# Mutating a minibinder against 4-oxalocrotonate tautomerase

The target was a bacterial 4-oxalocrotonate tautomerase. The site on it combined the face of an early helix, a neighbouring loop bearing two phenylalanines, and a helix and tail near the end of the chain, offering a mix of hydrophobic side chains, charges and exposed backbone.

Target sequence: MPTYTVRTSTGRLGPDARASLAHAITSAHTVATGAPGFFAQVVFEEVDTDRHFVGGTPIADELVFVHGQIRAGRTPEQKVALLDALSGVVREVLGVPRRTVWVYLVDLPPADMIEYGYVLPAAGEEAEWLASLDDDTRSYLAPD

The starting binder, with 64 residues and two helices: DDDDLDDNDNDEGPITLEGNDPRFRRLLRKYWRVERRIKANGSATPRQAARMESLFSKIQPMMF

Structure prediction before any mutation:
């Protein structure tokens, strides 16, 4: 399902801010899509301020970029809702101005994605996917 | 044994992260339990087939 990469300046986020934002991003995805959170991955990246430019000048440390790789097949309305939700949670959790948040969503074909060791199903192939998981994977996803 | 066929799954309240993960995991457990019984029997009874269809109708919107 989704991988969200959050890029900020080095040192911009402490561990508590990262944990809060990872949770908020995962929750935003679940609310927008209905997908359970254990399909969502959130990864943080840091870039030194002298290596990140907008308009040809180095950024200040308030710029936050969220790059979402999501399964293709979401409607335009779902994507707008997701973009709004992701921007909103970054602004709320970090207390940053709207102008400092950039969010991109990139659709990936499910056939080009492996999650939990299995290629993701195309729309309408979800039952076959559920049937294909081995017992170890099933126990991990839905432990008794 | 008939507990697997009981269609008393939880109501769909507001979608939240905290509620959705346990609900999805519970639906998966029920789904695979019925599937296991079908495989052990060699075929699905009409009640088992209906239960699988009902569970899947709740699981599928939550996938991905």
């Amino acid at each position: 399902m989704p991988t969200y990469t959050v890029r900020t300046s080095t040192g911009r986020l402490g561990p508590d801010a990262r944990a809060s934002l990872a949770h908020a991003i995962t929750s935003a995805h679940t609310v927008a899509t209905g997908a359970p959170g254990f399909f969502a991955q959130v990864v943080f990246e840091e870039v030194d301020t002298d290596r990140h430019f907008v308009g040809g000048t180095p950024i200040a440390d308030e710029l936050v970029f969220v790059h979402g790789q999501i399964r293709a097949g979401r409607t335009p309305e779902q994507k707008v809702a997701l973009l709004d939700a992701l921007s909103g949670v970054v602004r709320e959790v970090l207390g940053v101005p709207r102008r400092t948040v950039w969010v991109y969503l990139v659709d990936l074909p499910p056939a080009d994605m492996i999650e939990y060791g299995y290629v993701l199903p195309a729309a309408g192939e979800e039952a076959e996917w559920l049937a294909s998981l081995d017992d170890d994977t099933r126990s991990y996803l839905a432990p008794d | 044994d008939d507990d697997d066929l009981d269609d008393n799954d939880n109501d769909e309240g507001p979608i939240t992260l905290e509620g959705n993960d346990p609900r999805f995991r519970r639906l998966l457990r029920k789904y695979w339990r019925v599937e296991r019984r079908i495989k052990a029997n060699g075929s699905a009874t009409p009640r088992q087939a209906a239960r699988m269809e009902s569970l899947f109708s709740k699981i599928q919107p939550m996938m991905f």

All structures and outcomes here were computed, and none was tested in the laboratory. Each mutant was made from, and compared with, the best design up to that point, called the current lead. Mutated residues always belong to the binder.

## Glu18→Lys/Leu28→Pro/Phe56→Ile

In the starting binder, Glu18 hydrogen-bonded to target His23, Leu28 rested on target Ala142, and Phe56 covered target Glu126, Ala127 and Leu130. Changing all three brought a large predicted loss. The mutant could not be placed reliably on the target. Proline lacks the backbone NH that a helix needs, making position 28 a plausible, though unproven, cause.

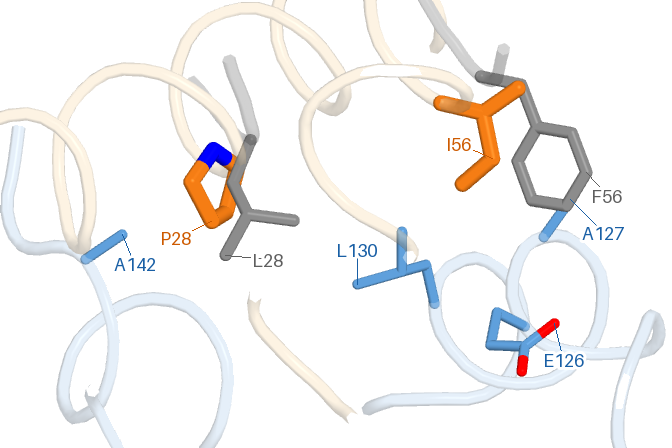
Phe56→Ile and Leu28→Pro, with old side chains in gray, new ones in orange, and target Glu126, Ala127, Leu130 and Ala142 in blue. Each close-up shows one of several predicted models, with close polar atoms joined by dashes; the description keeps to bonds found in a majority of the models.

## Asp21→Pro/Glu35→Ala/Phe64→Tyr

Asp21 hydrogen-bonded to the backbone of target Gly37, Glu35 formed a salt bridge with target Arg138, and Phe64 touched several target residues, including Phe39 and Trp129. The predicted loss was large, and no dependable binding position emerged. A helical proline and a deleted charge pair could each have contributed.

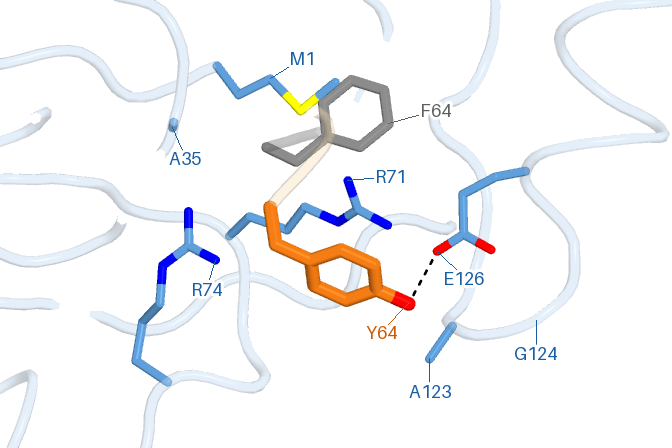
Phe64→Tyr near target Met1, Arg71, Arg74 and Glu126.

## Leu17→Asp/Trp32→Phe

Leu17 lay against target Thr26 and Ser27. Trp32 hydrogen-bonded to the target's Leu130 backbone and touched its Leu133, Arg138 and Ala142. The prediction was essentially unchanged, so the starting design remained the current lead.

Phe32 retained only the Arg138 and Ala142 contacts, while Asp17 made a backbone hydrogen bond to target His23. Either a smaller aromatic ring sufficed here, or the two mutations offset each other.

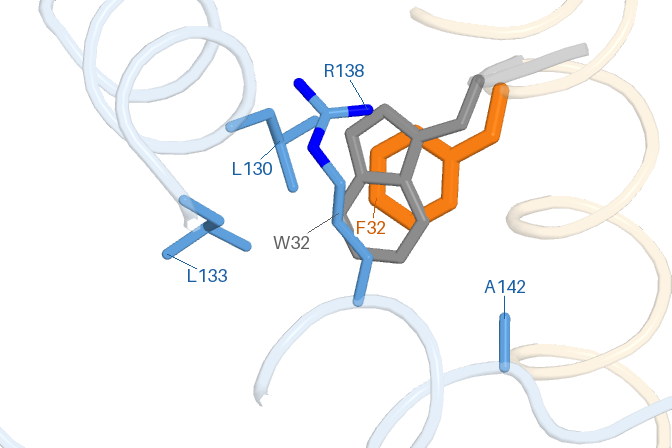
Trp32→Phe among target Leu130, Leu133, Arg138 and Ala142.

## Asn10→Asp/Phe56→Leu/Met62→Phe

Asn10, in a loop, had no lasting contact. On the second helix, Phe56 met target Glu126, Ala127 and Leu130, while Met62 grazed target Gly34 through Pro36. This mutant gave a predicted gain and became the current lead.

Leu56 kept Glu126 and Ala127, Phe62 settled against Pro36, and binder Gly19 gained a backbone-to-backbone hydrogen bond with target Phe38. Aromatic rings stack well on proline, which may have helped, but no single mutation can take the credit.

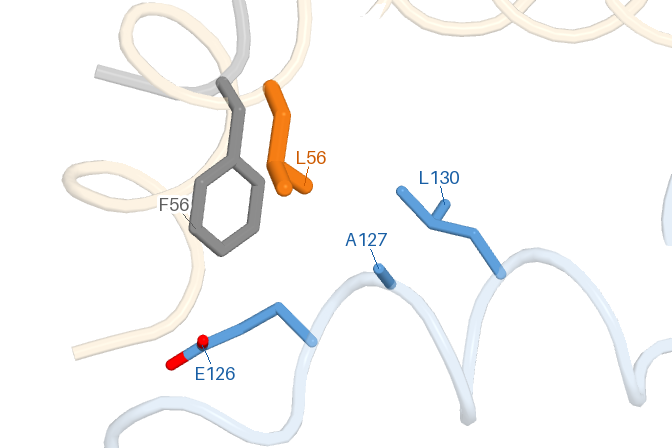
Phe56→Leu beside target Glu126, Ala127 and Leu130.

## Gly19→Val/Glu35→Val

Both positions lay in the first helix, Gly19 bonding to target Phe38 and Glu35 pairing with target Arg138. Two valines produced a large predicted loss, with no trustworthy placement. Valine cannot form a salt bridge, and its branched side chain may have obstructed the close approach that glycine allowed.

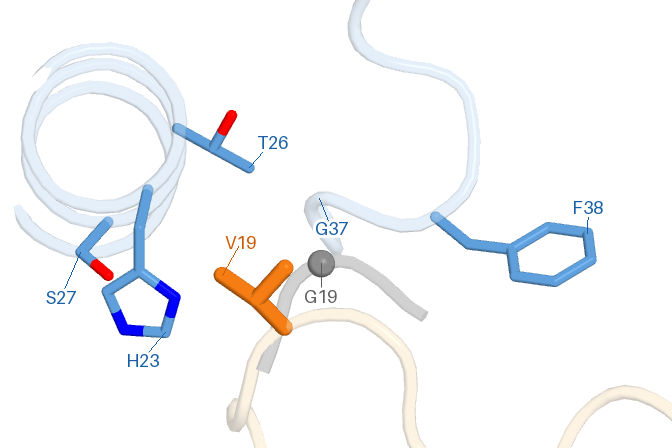
Gly19→Val near target His23, Thr26, Gly37 and Phe38.

## Leu28→Val/Leu56→Phe

Leu28 touched target Ala142, and Leu56 touched target Glu126 and Ala127. Shortening one and restoring phenylalanine at the other led to a large predicted loss.

Val28 only brushed target Leu130, Phe56 regained its contact with that residue, and binder Gly19 lost its hydrogen bond. Valine's shorter reach and weaker preference for helices may have mattered, as may the reversal at 56.

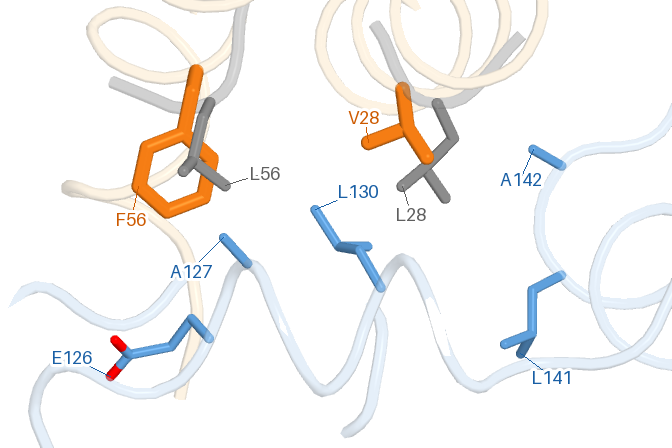
Leu56→Phe and Leu28→Val with target Glu126, Ala127, Leu130 and Ala142.

## Trp32→Phe/Leu56→Phe/Gln60→Glu

Trp32 held the backbone of target Leu130, while Leu56 and Gln60 both leaned on target Glu126. The result was a predicted loss.

Phe32 could not donate tryptophan's hydrogen bond, Glu60 put a negative charge beside Glu126, and binder Gly19 again lost its bond. Since Phe32 had been tolerated earlier, charge repulsion or the return of Phe56 seemed likelier causes.

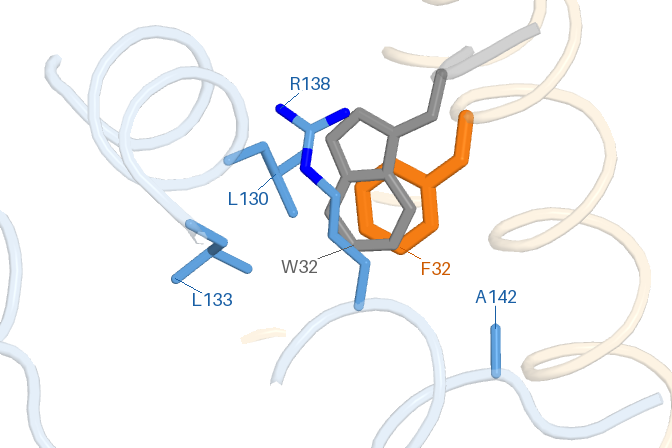
Trp32→Phe facing target Leu130, Leu133, Arg138 and Ala142.

## Gly19→Ile/Trp32→Tyr

Gly19 and Trp32 each hydrogen-bonded to the target backbone, at Phe38 and Leu130 respectively. A large predicted loss followed their replacement.

Ile19 found no stable partner. Tyr32 preserved the Leu130 bond but no longer reached target Leu133 or Ala142. Both added bulk at 19 and reduced ring area at 32 could have played a part.

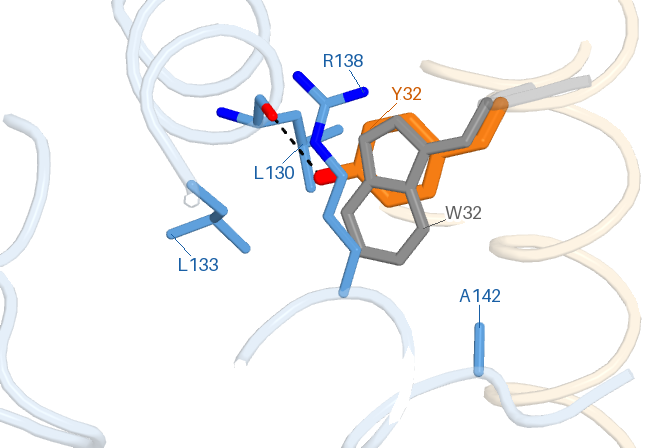
Trp32→Tyr with target Leu130, Leu133, Arg138 and Ala142.

## Gly19→His/Met63→Asp

Gly19 bonded to target Phe38, and Met63 nestled among the target's Phe39, Pro121, Glu126 and Trp129. This pair of mutations caused a large predicted loss and left the binder's position uncertain. Aspartate probably suited neither the hydrophobic neighbours nor Glu126, and histidine may have been too bulky at 19.

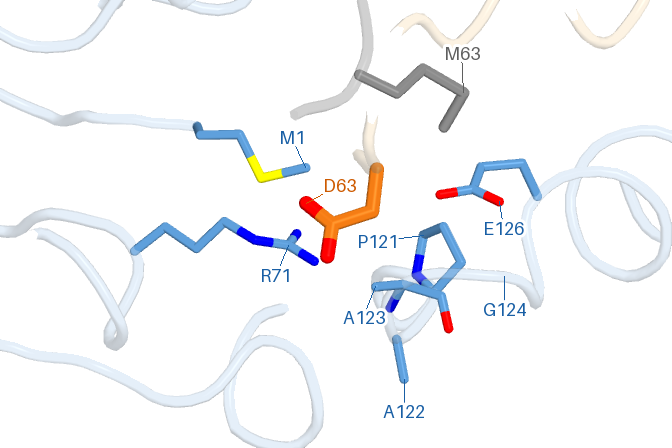
Met63→Asp, overlaid on the current lead's pose, near target Met1, Arg71, Pro121 and Glu126.

## Trp32→Glu/Phe62→Arg

Trp32 spanned target Leu130, Leu133, Arg138 and Ala142, while Phe62 sat on target Pro36. Exchanging both rings for charges gave a large predicted loss. No reliable complex was modelled, suggesting that any attraction between Glu32 and Arg138 could not make up for the missing hydrophobic surface.

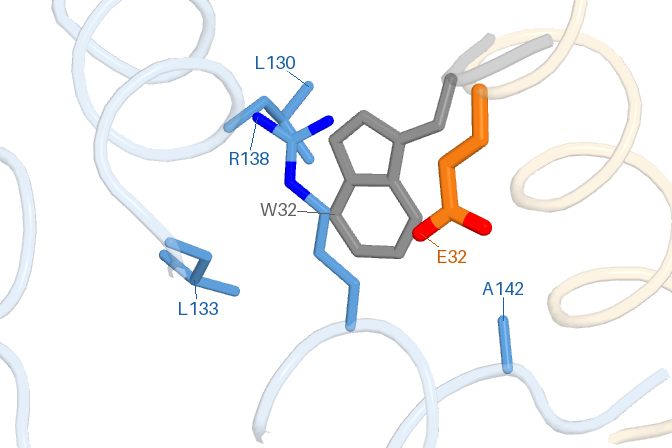
Trp32→Glu, overlaid on the current lead's pose, among target Leu130, Leu133, Arg138 and Ala142.

## Gly19→Leu/Glu35→Asp

Gly19 supplied the backbone bond to target Phe38, and Glu35 the salt bridge to target Arg138. The mutant showed a large predicted loss.

Asp35 kept the bridge. Leu19 touched target His23, Thr26 and Gly37, but the backbone bond was gone. Every substitution of Gly19 had now accompanied a large loss, pointing to a need for glycine, although none was tested alone.

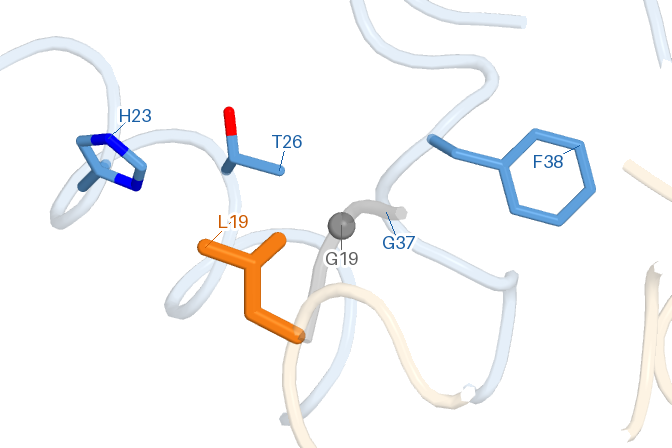
Gly19→Leu beside target His23, Thr26, Gly37 and Phe38.

## Phe24→Tyr/Arg25→Leu/Ile59→Leu

Phe24 met target Phe38 and Phe39, Arg25 hydrogen-bonded to the backbone of target Tyr140 and Leu141, and Ile59 touched target Leu130. The predicted loss was large, with no convincing binding position. Leucine's side chain cannot make arginine's hydrogen bonds, a possible cause, though the two subtler mutations could also have hurt.

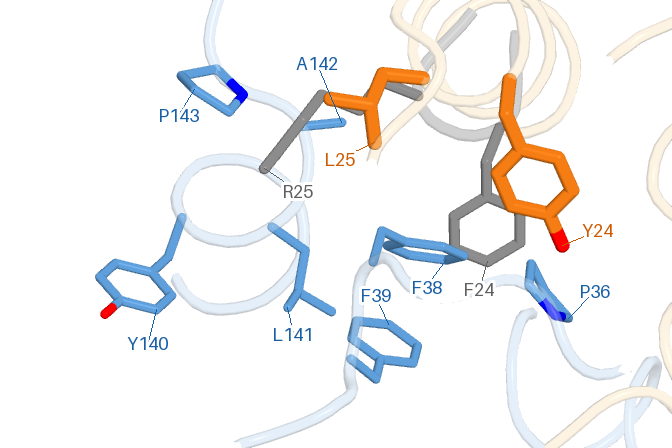
Arg25→Leu and Phe24→Tyr near target Phe38, Phe39, Tyr140 and Leu141.

## Glu53→Lys/Phe64→Glu

Glu53, on the second helix, had no regular partner. In the current lead, the terminal Phe64 made only a backbone hydrogen bond to target Arg74. Together the mutations yielded a predicted gain, and both were carried forward.

Lys53 stayed out of contact and Glu64 kept the same bond, so the contacts did not explain the gain. Longer-range attraction between Glu64 and nearby target arginines is one possibility.

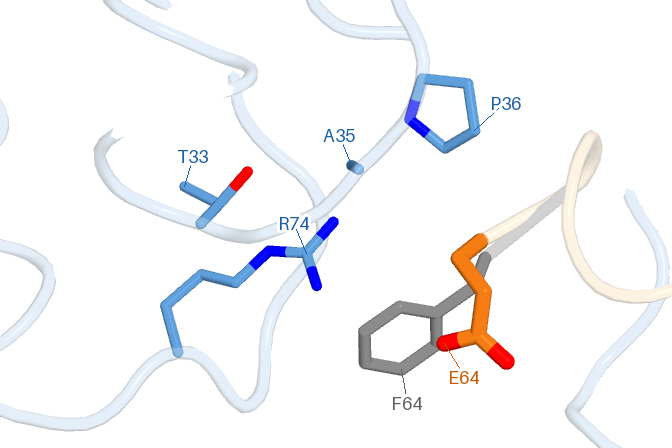
Phe64→Glu with target Thr33, Ala35, Pro36 and Arg74.

## Ile15→Val/Arg25→Lys/Arg29→Lys

Ile15, in a loop, touched target Pro36, while Arg25 and Arg29 bonded to the target backbone at Leu141 and Pro143. These conservative swaps ended in a predicted loss.

Val15 and Lys29 preserved their contacts, but Lys25 let go of Leu141 and kept only target Phe38. Arginine's longer, flat-tipped side chain may therefore have mattered more than charge alone at 25.

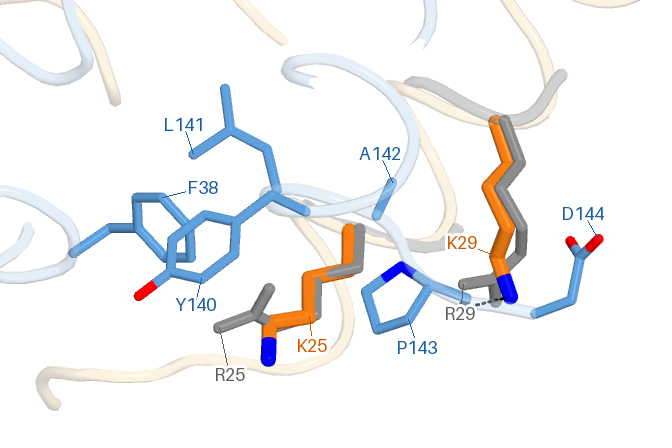
Arg25→Lys and Arg29→Lys along target Phe38, Leu141, Ala142 and Pro143.

## Phe24→Thr/Tyr31→Phe

Phe24 lay against target Phe38 and Phe39, and Tyr31 against target Leu130. Here the outcome was a large predicted loss.

Phe31 kept Leu130 and added target Ala127, whereas Thr24 reached only Phe38. Breaking up the aromatic cluster around position 24 seemed the likelier explanation.

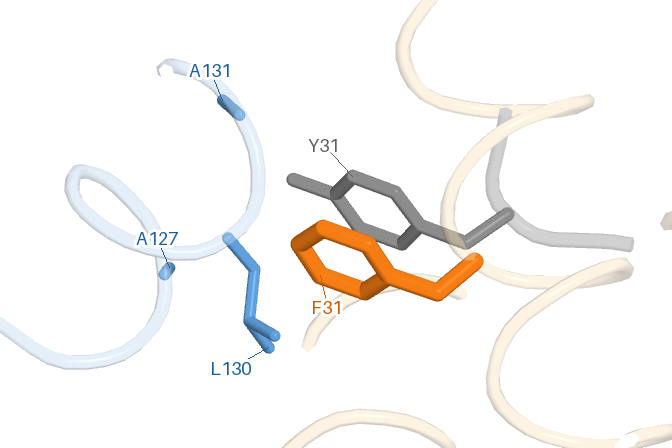
Tyr31→Phe beside target Ala127, Leu130 and Ala131.

## Pro22→Arg/Arg37→Lys

Neither Pro22 nor Arg37, both in the first helix, consistently touched the target. A predicted gain made this mutant the current lead.

The new side chains also stayed clear, but binder Leu17 shifted from target Thr30 and Val31 to target His23, Thr26 and Ser27. Removing proline may have steadied or reshaped the helix, though the two mutations were not separated.

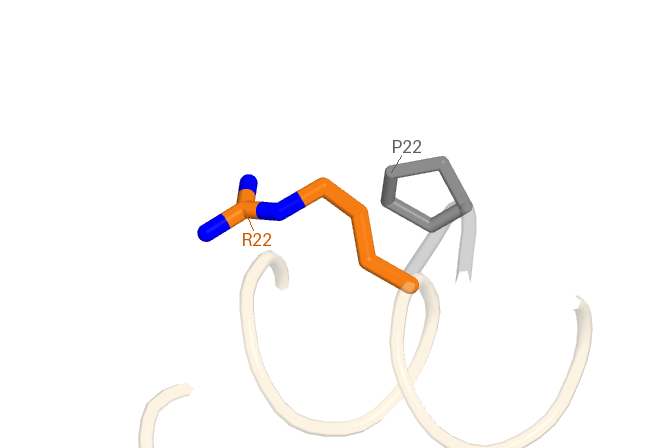
Pro22→Arg, with no target residue near enough to draw.

## Arg25→Gln/Trp32→Leu

Arg25 touched target Phe38 and bonded to the target's Leu141 backbone, while Trp32 covered its patch around target Leu130. Replacing them resulted in a large predicted loss.

Gln25 reproduced both of arginine's contacts, but Leu32 touched only target Arg138. The missing indole ring, with its broad face and hydrogen bond, was probably the main cost.

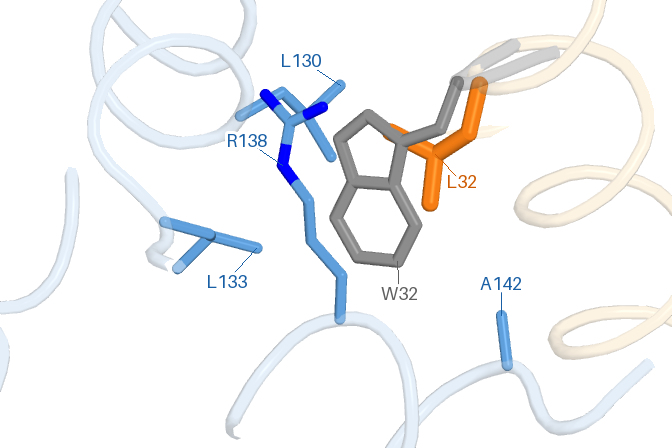
Trp32→Leu among target Leu130, Leu133, Arg138 and Ala142.

## Arg29→Val/Glu64→Tyr

Arg29 touched target Ala142 and bonded to the backbone of target Pro143. Glu64 bonded through its own backbone to target Arg74 and sat near the like charge of target Glu126. There was neither a clear predicted gain nor a loss, and the current lead stayed.

Val29 gave up the hydrogen bond but lay against target Ala142 and Asp144, and binder Arg36 formed a salt bridge with Asp144. Tyr64 added a backbone bond to target Arg71. These exchanges may have balanced out.

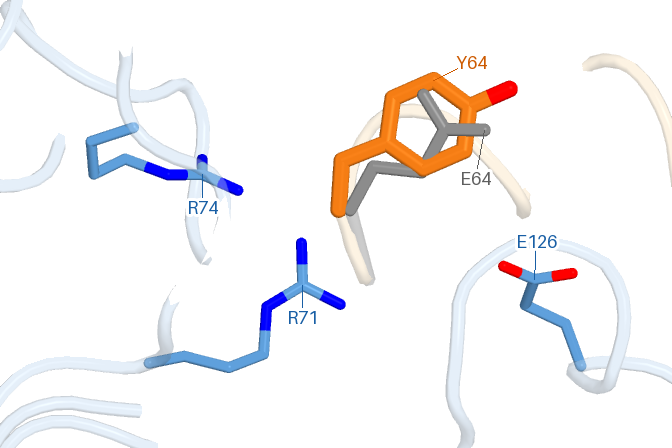
Glu64→Tyr near target Arg71, Arg74 and Glu126.

## The final design

The best design overall carried Asn10→Asp/Pro22→Arg/Arg37→Lys/Glu53→Lys/Phe56→Leu/Met62→Phe/Phe64→Glu. It showed a large predicted gain over the start, and its interface was modelled with confidence.

Final sequence: DDDDLDDNDDDEGPITLEGNDRRFRRLLRKYWRVERKIKANGSATPRQAARMKSLLSKIQPFME

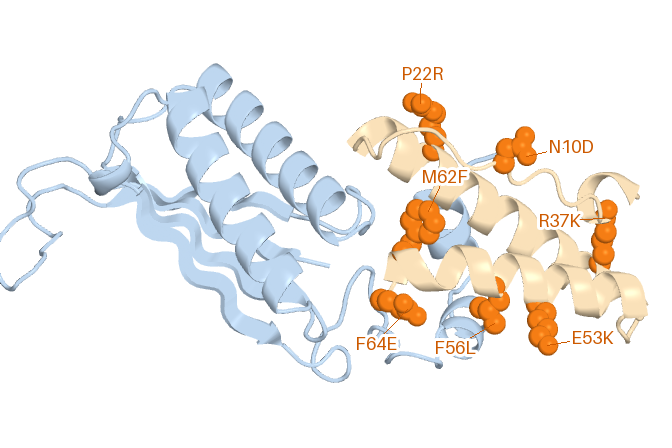
The final complex, with the target in pale blue, the binder in pale orange, and side chains that differ from the start as orange spheres.

## What this target wants from a binder

Because mutations came in groups, preferences at single positions are inferences. The predictions favored an interface carried largely by the binder's first helix: glycine at 19 for a close approach, phenylalanine at 24 against the target's aromatic loop, and leucine at 28 against target Ala142. They also favored a long hydrogen-bond donor such as arginine at 25 for the target's Leu141 backbone, and an acid at 35 facing target Arg138. At 32, tryptophan best combined broad packing with a hydrogen bond, although phenylalanine was tolerated once.

On the second helix, the favored set was leucine at 56, isoleucine at 59, neutral glutamine at 60, phenylalanine at 62, and methionine at 63 against target Pro121 and Trp129. Position 64 bonded through its backbone and accepted acidic or aromatic side chains. Positions outside the interface also deserve attention, since every predicted gain included at least one.

The predictions argued against introducing proline into the first helix, adding bulk at 19, removing the rings at 24 or 32, and placing acids at 60 or 63 beside target Glu126.